# A nanobody against a Hymenobacter lipocalin-like protein

The binder covers a stretch of β-strands, with neighbouring loops and short helical segments, on a lipocalin-like protein from Hymenobacter. This surface mixes exposed hydrophobic side chains with polar and charged ones. All complexes here are models, and every binding outcome is a prediction drawn from them, not a measurement.

Target sequence: MKRTSLLPVLLGLAAGLSSCEKNEELPENIQWLTAKNWRMSANVTTFVYATGNARRDVDNYSVSPACDLDDFWQFAPDHALRIDEGASKCEAAAPQVNLAQWQLDAANHTLSVIGSSVRTYELLELTASTLKFKQDNGLSPLDGAPYYTTYTFTSF

Starting nanobody: DVQLVESGGGLVQPGGSLRLSCAYSGSISGLLYIDWYRQAPGKERELVAGINMVIEDDADSTNYADSVKGRFTISRDSAKNTVYLQMNSLKPEDTAVYYCNARLWRRRELYFYWGQGTQVTVSS

Here is the predicted structure of the unmutated complex.
Amino acid sequence: MKRTSLLPVLLGLAAGLSSCEKNEELPENIQWLTAKNWRMSANVTTFVYATGNARRDVDNYSVSPACDLDDFWQFAPDHALRIDEGASKCEAAAPQVNLAQWQLDAANHTLSVIGSSVRTYELLELTASTLKFKQDNGLSPLDGAPYYTTYTFTSF
Amino acid sequence: DVQLVESGGGLVQPGGSLRLSCAYSGSISGLLYIDWYRQAPGKERELVAGINMVIEDDADSTNYADSVKGRFTISRDSAKNTVYLQMNSLKPEDTAVYYCNARLWRRRELYFYWGQGTQVTVSS
Repeated sequence: MKRTSLLPVLLGLAAGLSSCEKNEELPENIQWLTAKNWRMSANVTTFVYATGNARRDVDNYSVSPACDLDDFWQFAPDHALRIDEGASKCEAAAPQVNLAQWQLDAANHTLSVIGSSVRTYELLELTASTLKFKQDNGLSPLDGAPYYTTYTFTSF
Repeated sequence: DVQLVESGGGLVQPGGSLRLSCAYSGSISGLLYIDWYRQAPGKERELVAGINMVIEDDADSTNYADSVKGRFTISRDSAKNTVYLQMNSLKPEDTAVYYCNARLWRRRELYFYWGQGTQVTVSS
């Protein structure tokens, strides 16, 4: 009686547990995102002019101060995001680490960063070494044409 | 904050010349571009010429609208914090208010600053 009642339950649970173990691994893109630190390596704003201007890209990285360029991001599997100021801070009183949350939608179309406000980006590339996403900035105050900013981060 | 002050506009006959000045001042760290735009009555604002303030080589740092190539030259004097637009062979179609614009990248954001404009009138 006591041993026979345990037998059916253990067999059913074992089969269910085995199936759950197969499905518990993180998707490969999430593994890449959460495995390493990420530092910005390019920042470009593209202006989509109607006509007459061959130059469409503006390299924001080239004018960024060292205290912005040494920042790095850490994505945790529990969706915590740590934004570390790195070796130097642009504002001495700022905390060394700013805490936020991240979400990546199931189709890998968007990356959201959720802090005091929500920022949602179009995901362009995620590999073990490269994270690239863009922000649609809407219409340019220069001439009313669309413009967007593309961020590139490199893992380390 | 960045301030931009245009000067050098005026009334000129067709075929004449003017030189516009854009004096820029204030917190200019992160300055990427100084551009000249123009807006004629009843028309949209359009780019005339631009200069990349980061690149030192003038040949690689300047750009022009097709309508002004060969007639207008953008240049800078960084010691005076001034960008110039030399306008030669002026035509009635060049009549407009000319605006200087600065694009800056600061604190992970793009900022745009405009001057008040200077009127250029090309008329016989």

Numbering is sequential along each chain and follows no antibody scheme. At the start, the binder's CDR1 lies on target V58 and V63. CDR3 spans the surface from target F47 and L142 to the acidic D68 and D71, and framework residues also meet L142. Every change is made to the binder, on the best design so far.

## 1. L32R and R107K

Binder L32 in CDR1 packs against target V58 and V63, while R107 in CDR3 only grazes target D68 and E91. When L32R and R107K are introduced, predicted binding is greatly weakened. The model finds no reliable pose. A charge placed against valines is the likelier culprit, but the changes are not separated, and both are dropped.

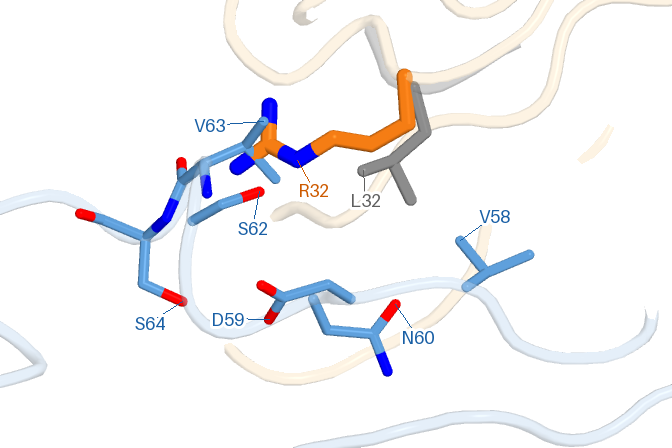
L32R laid onto the earlier pose near target V58 and V63, with the old side chain gray, the new one orange and target residues blue. Only one of the repeated predictions is pictured each time, with dashes for its possible hydrogen bonds; only those that persist from model to model count as bonds in the text.

## 2. Y33R and L110I

Binder Y33 in CDR1 rests on target V58, and L110 in CDR3 on target T45 and F47. Bearing Y33R and L110I, the binder is predicted to bind far less strongly. Its placement becomes uncertain. Arginine trades an aromatic face for a charge, and isoleucine branches closer to the backbone than leucine, so either could spoil the packing.

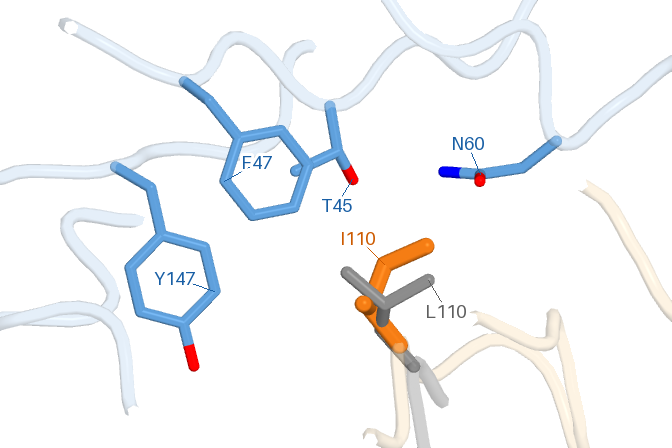
L110I laid onto the earlier pose beside target T45 and F47.

## 3. W105L

Binder W105 in CDR3 lies against target N43, N60 and V63 and hydrogen-bonds to S64. With W105L, binding is expected to fall sharply relative to the best design so far. No dependable pose emerges. Leucine is hydrophobic too, but it probably cannot replace the broad indole ring, and its side chain cannot hydrogen-bond.

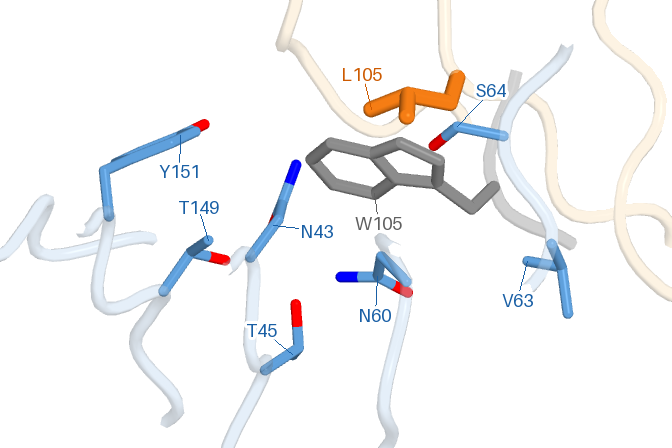
W105L among target N43, N60, V63 and S64.

## 4. N101R and L110I

Binder N101 in CDR3 packs against target L142, and L110 against target T45 and F47. For N101R with L110I, the predicted verdict is strongly unfavorable. The complex cannot be modelled with confidence. Arginine may be too long to fit beside L142. L110I is shared with design 2 and could explain both results, but it is never tested alone.

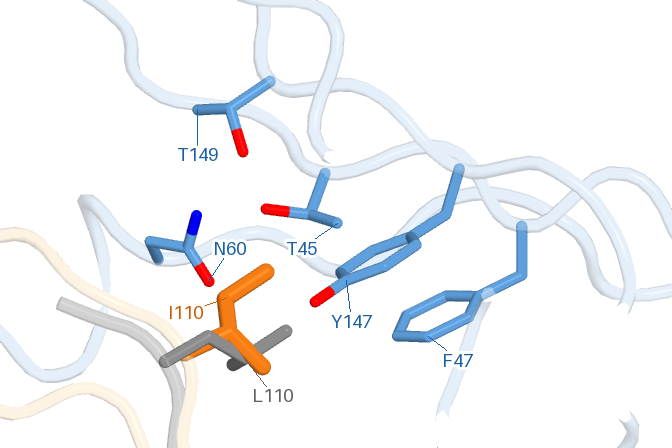
L110I laid onto the earlier pose near target T45, F47 and Y147.

## 5. L31N

Binder L31 in CDR1 just brushes target V63. L31N leaves the nanobody a much weaker binder in the prediction. It has no well-defined pose, which the loss of so light a contact does not explain. The leucine may instead support the shape of CDR1.

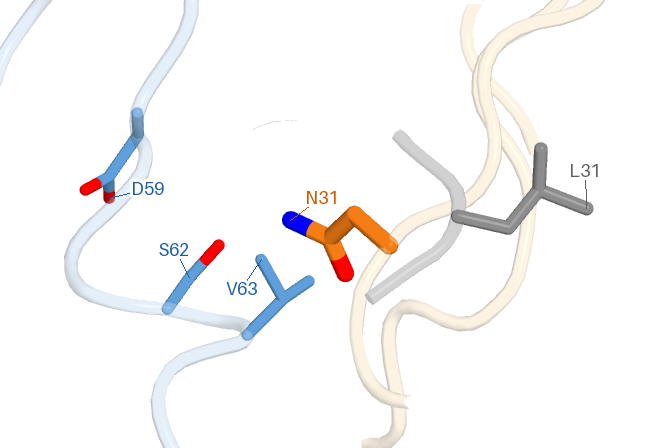
L31N laid onto the earlier pose near target S62 and V63.

## 6. F112Y

Binder F112 in CDR3 nestles among target F47, P141, L142 and Y147. When F112Y is introduced, modelled binding is severely weakened. No trustworthy pose remains. The only addition is a hydroxyl, which suggests that this hydrophobic site lacks either room or a hydrogen-bonding partner for it.

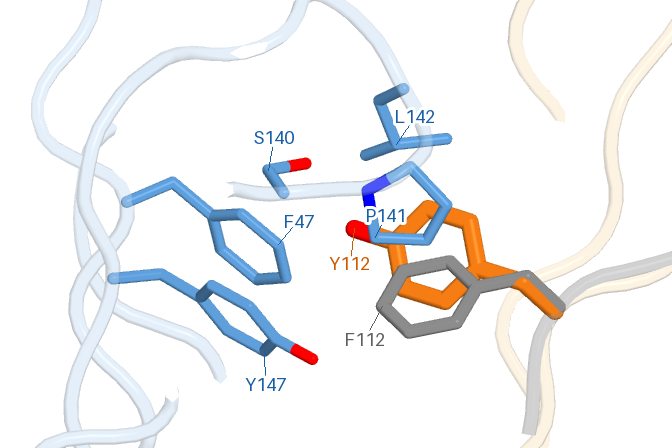
F112Y laid onto the earlier pose among target F47, P141, L142 and Y147.

## 7. G30W

Binder G30 in CDR1 makes only glancing contact with target V63. Carrying G30W, the binder is expected to hold the target much less strongly. The tryptophan still only skims V63. Binder V54 now packs on that valine, while binder L32 loses target V58. The large ring seems to unsettle nearby packing while adding little of its own.

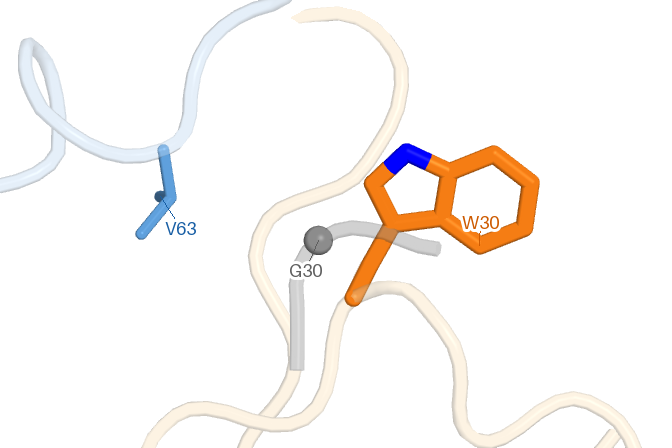
G30W beside target V63.

## 8. R107G

Binder R107 in CDR3 sits at the fringe of target D68 and E91. With R107G, predicted binding increases over the best design so far. Glycine makes no lasting target contact, so the contacts do not explain the gain. Removing a long, little-used side chain may let the loop settle more easily. R107G is carried forward.

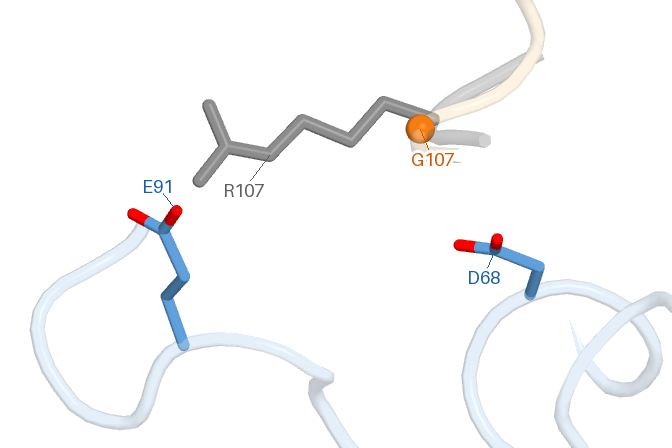
R107G near target D68 and E91.

## 9. W105V

Binder W105 still covers target N43, N60 and V63 and hydrogen-bonds to S64. For W105V, the computed verdict is heavily unfavorable. As with leucine, the model cannot settle on a pose. Together, these substitutions suggest that hydrophobicity is not enough here, and that tryptophan's size, flat shape or ring NH matters.

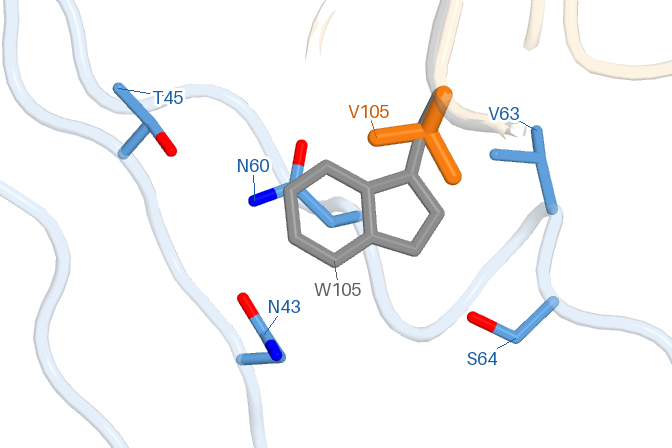
W105V laid onto the earlier pose by target N43, N60, V63 and S64.

## 10. G50N

Binder G50 in CDR2 lies just within reach of target R56. G50N is predicted to make the nanobody a far weaker binder. No convincing pose is found. The faint original contact offers little explanation, though a side chain here might crowd R56 or the binder's own residues.

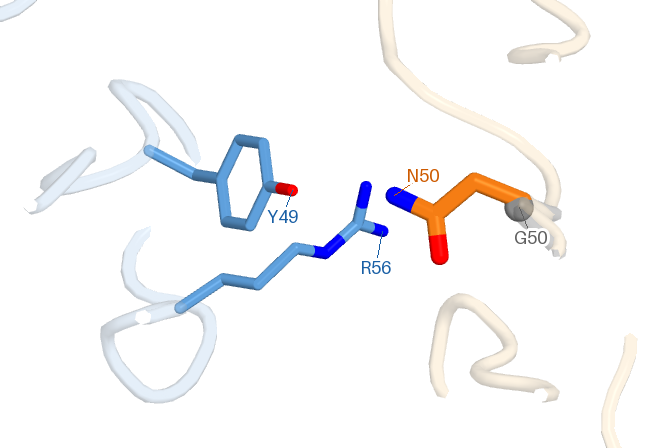
G50N laid onto the earlier pose near target Y49 and R56.

## 11. G107N and R108K

In CDR3, binder G107 has no persistent target contact, while R108 packs on target D68 and forms salt bridges with D68 and D71. When G107N and R108K are introduced, predicted binding improves. N107 also stays clear of the target. K108 keeps the packing on D68 but bridges only to D71. Elsewhere, binder R103 is no longer close to target R56, which may ease repulsion between like charges. Neither change can be credited alone, and both are carried forward.

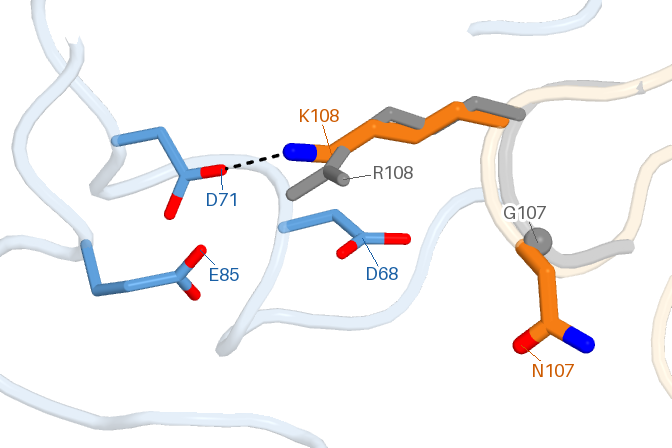
R108K and G107N near target D68, D71 and E85.

## 12. L32E and V54Y

Binder L32 packs on target V58 and V63, and V54 in CDR2 lightly touches target S62 and V63. Bearing L32E and V54Y, the binder is modelled as binding far less strongly. Its pose is unresolved. As in design 1, a charge against the valines is a plausible cause, although the bulkier tyrosine could also contribute.

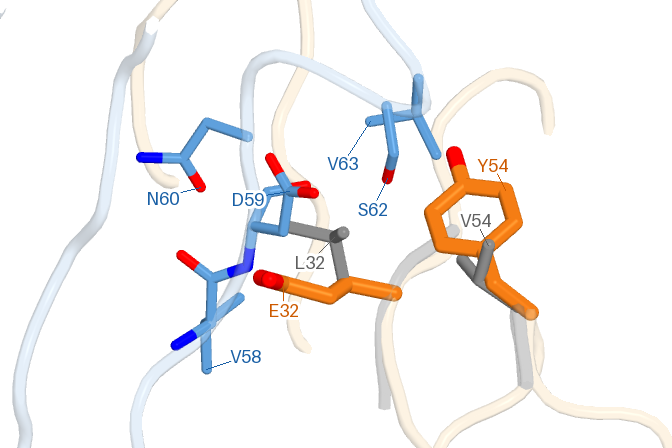
L32E and V54Y laid onto the earlier pose near target V58, S62 and V63.

## 13. F112E

Binder F112 occupies the site lined by target F47, P141, L142 and Y147. With F112E, binding is expected to drop steeply. The model yields no credible pose. Glutamate removes the ring and brings a charge into nonpolar surroundings. Taken with F112Y, this points to a site that tolerates polar groups poorly.

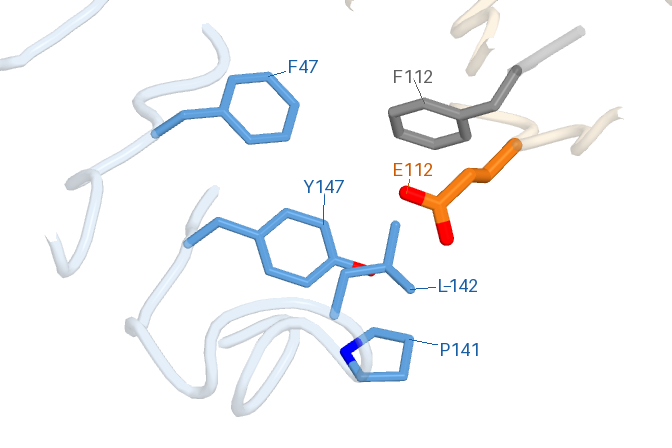
F112E among target F47, P141, L142 and Y147.

## 14. G30N and N101D

Binder G30 grazes target V63, and N101 by now only grazes target L142. For G30N with N101D, the predicted verdict is unfavorable. N30 packs on V63, D101 packs on L142, and binder Y37 gains packing and a hydrogen bond with target D143. However, binder framework R45 loses its hydrogen bond to the backbone of target P141. That loss, or the cost of shielding an acid against leucine, may outweigh the added contacts. Neither change is kept.

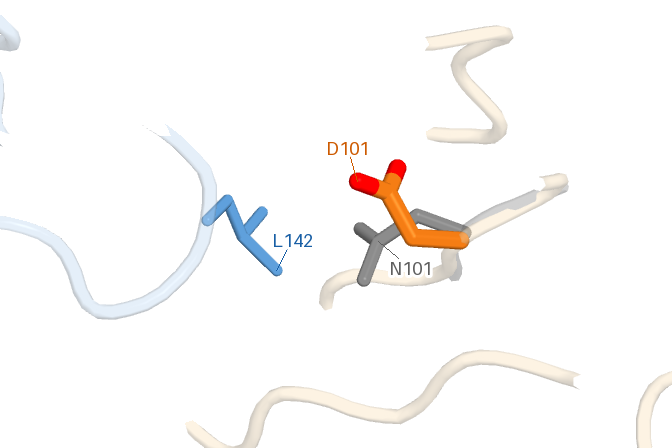
N101D beside target L142.

## 15. L32Y

Binder L32 sits against both target V58 and V63. L32Y leaves the nanobody a much poorer binder in the model. The pose shifts, and the tyrosine keeps V63 but misses V58. Binder Y33 also loses V58, and the hydrogen bonds from binder R45 to target P141 and from binder R103 to target Y49 disappear. The ring probably fits badly where leucine sits, displacing the whole binder.

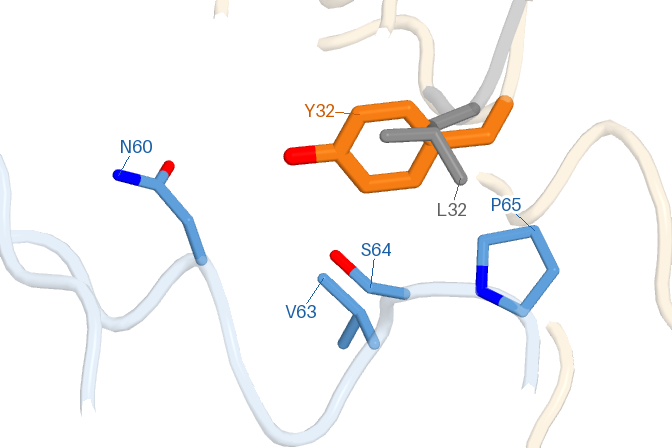
L32Y near target N60, V63 and S64, with the old binder laid onto the new pose.

## 16. R103I

Binder R103 in CDR3 packs on target F47 and L142 and hydrogen-bonds to target Y49. When R103I is introduced, binding is predicted to strengthen. Isoleucine keeps only the F47 contact, and binder L110 loses its own contact with F47. Meanwhile, binder D35 gains a salt bridge with target R56. A compact nonpolar residue likely suits F47, and removing the arginine may free D35 to pair with R56. R103I is carried forward.

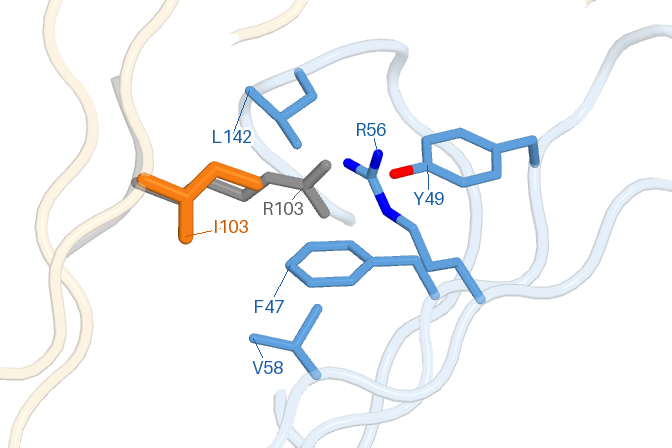
R103I among target F47, Y49, R56 and L142.

## 17. V54N

Binder V54 in CDR2 is in slight contact with target S62 and V63. Bearing V54N, the binder is expected to bind with about the same strength. Asparagine brushes only V63. This position seems peripheral enough to accept a small polar side chain, and the best design so far keeps its valine.

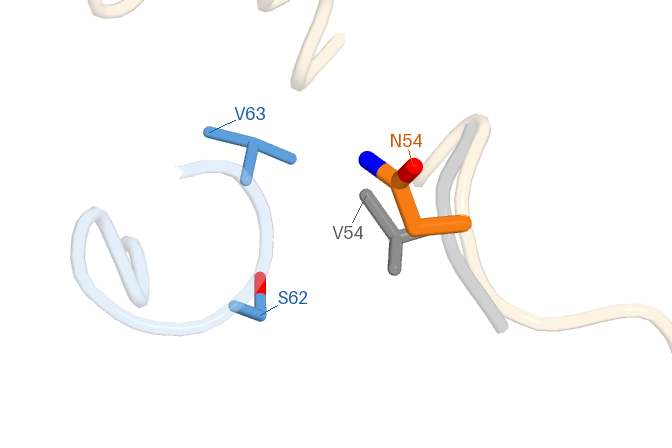
V54N near target S62 and V63.

## The resulting binder and the target's preferences

The best design overall is design 16, which differs from the start by R103I, R107N and R108K, all in CDR3. Its modelled interface is confident, and its predicted binding is far better than the starting nanobody's.

Final sequence: DVQLVESGGGLVQPGGSLRLSCAYSGSISGLLYIDWYRQAPGKERELVAGINMVIEDDADSTNYADSVKGRFTISRDSAKNTVYLQMNSLKPEDTAVYYCNAILWRNKELYFYWGQGTQVTVSS

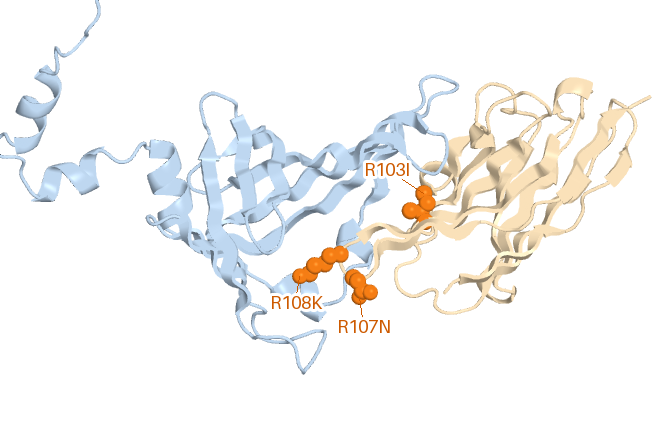
The final complex, with the target pale blue, the binder pale orange and the side chains that differ from the start as orange spheres.

The predictions favor close-fitting hydrophobic contacts at the core. Binder position 112 prefers phenylalanine against target F47, P141 and L142, and position 103 prefers isoleucine to arginine beside F47. Position 105 favors tryptophan, covering target N43, N60 and V63 and hydrogen-bonding to S64. Position 32 favors leucine across target V58 and V63. Binder Y33 on target R56 and V58, and binder L110 on target T45, are worth retaining, though neither is tested alone.

The modelled framework contributes too. Binder Y37 and W114 pack on target L142, binder L47 packs on target Y49, and binder R45 hydrogen-bonds to the backbone of target P141 and L142. Charges sit well where they have partners: binder D35 pairs with target R56, which also hydrogen-bonds to binder N63, and binder K108 pairs with target D71. Position 107 needs no target contact, and position 54 accepts valine or asparagine.

The predictions argue against polar groups at binder position 112, smaller aliphatic residues at 105, and tyrosine or, probably, any charge at 32. They also favor keeping G30, L31 and G50, where the single substitutions tried are very costly even though these residues hardly meet the target.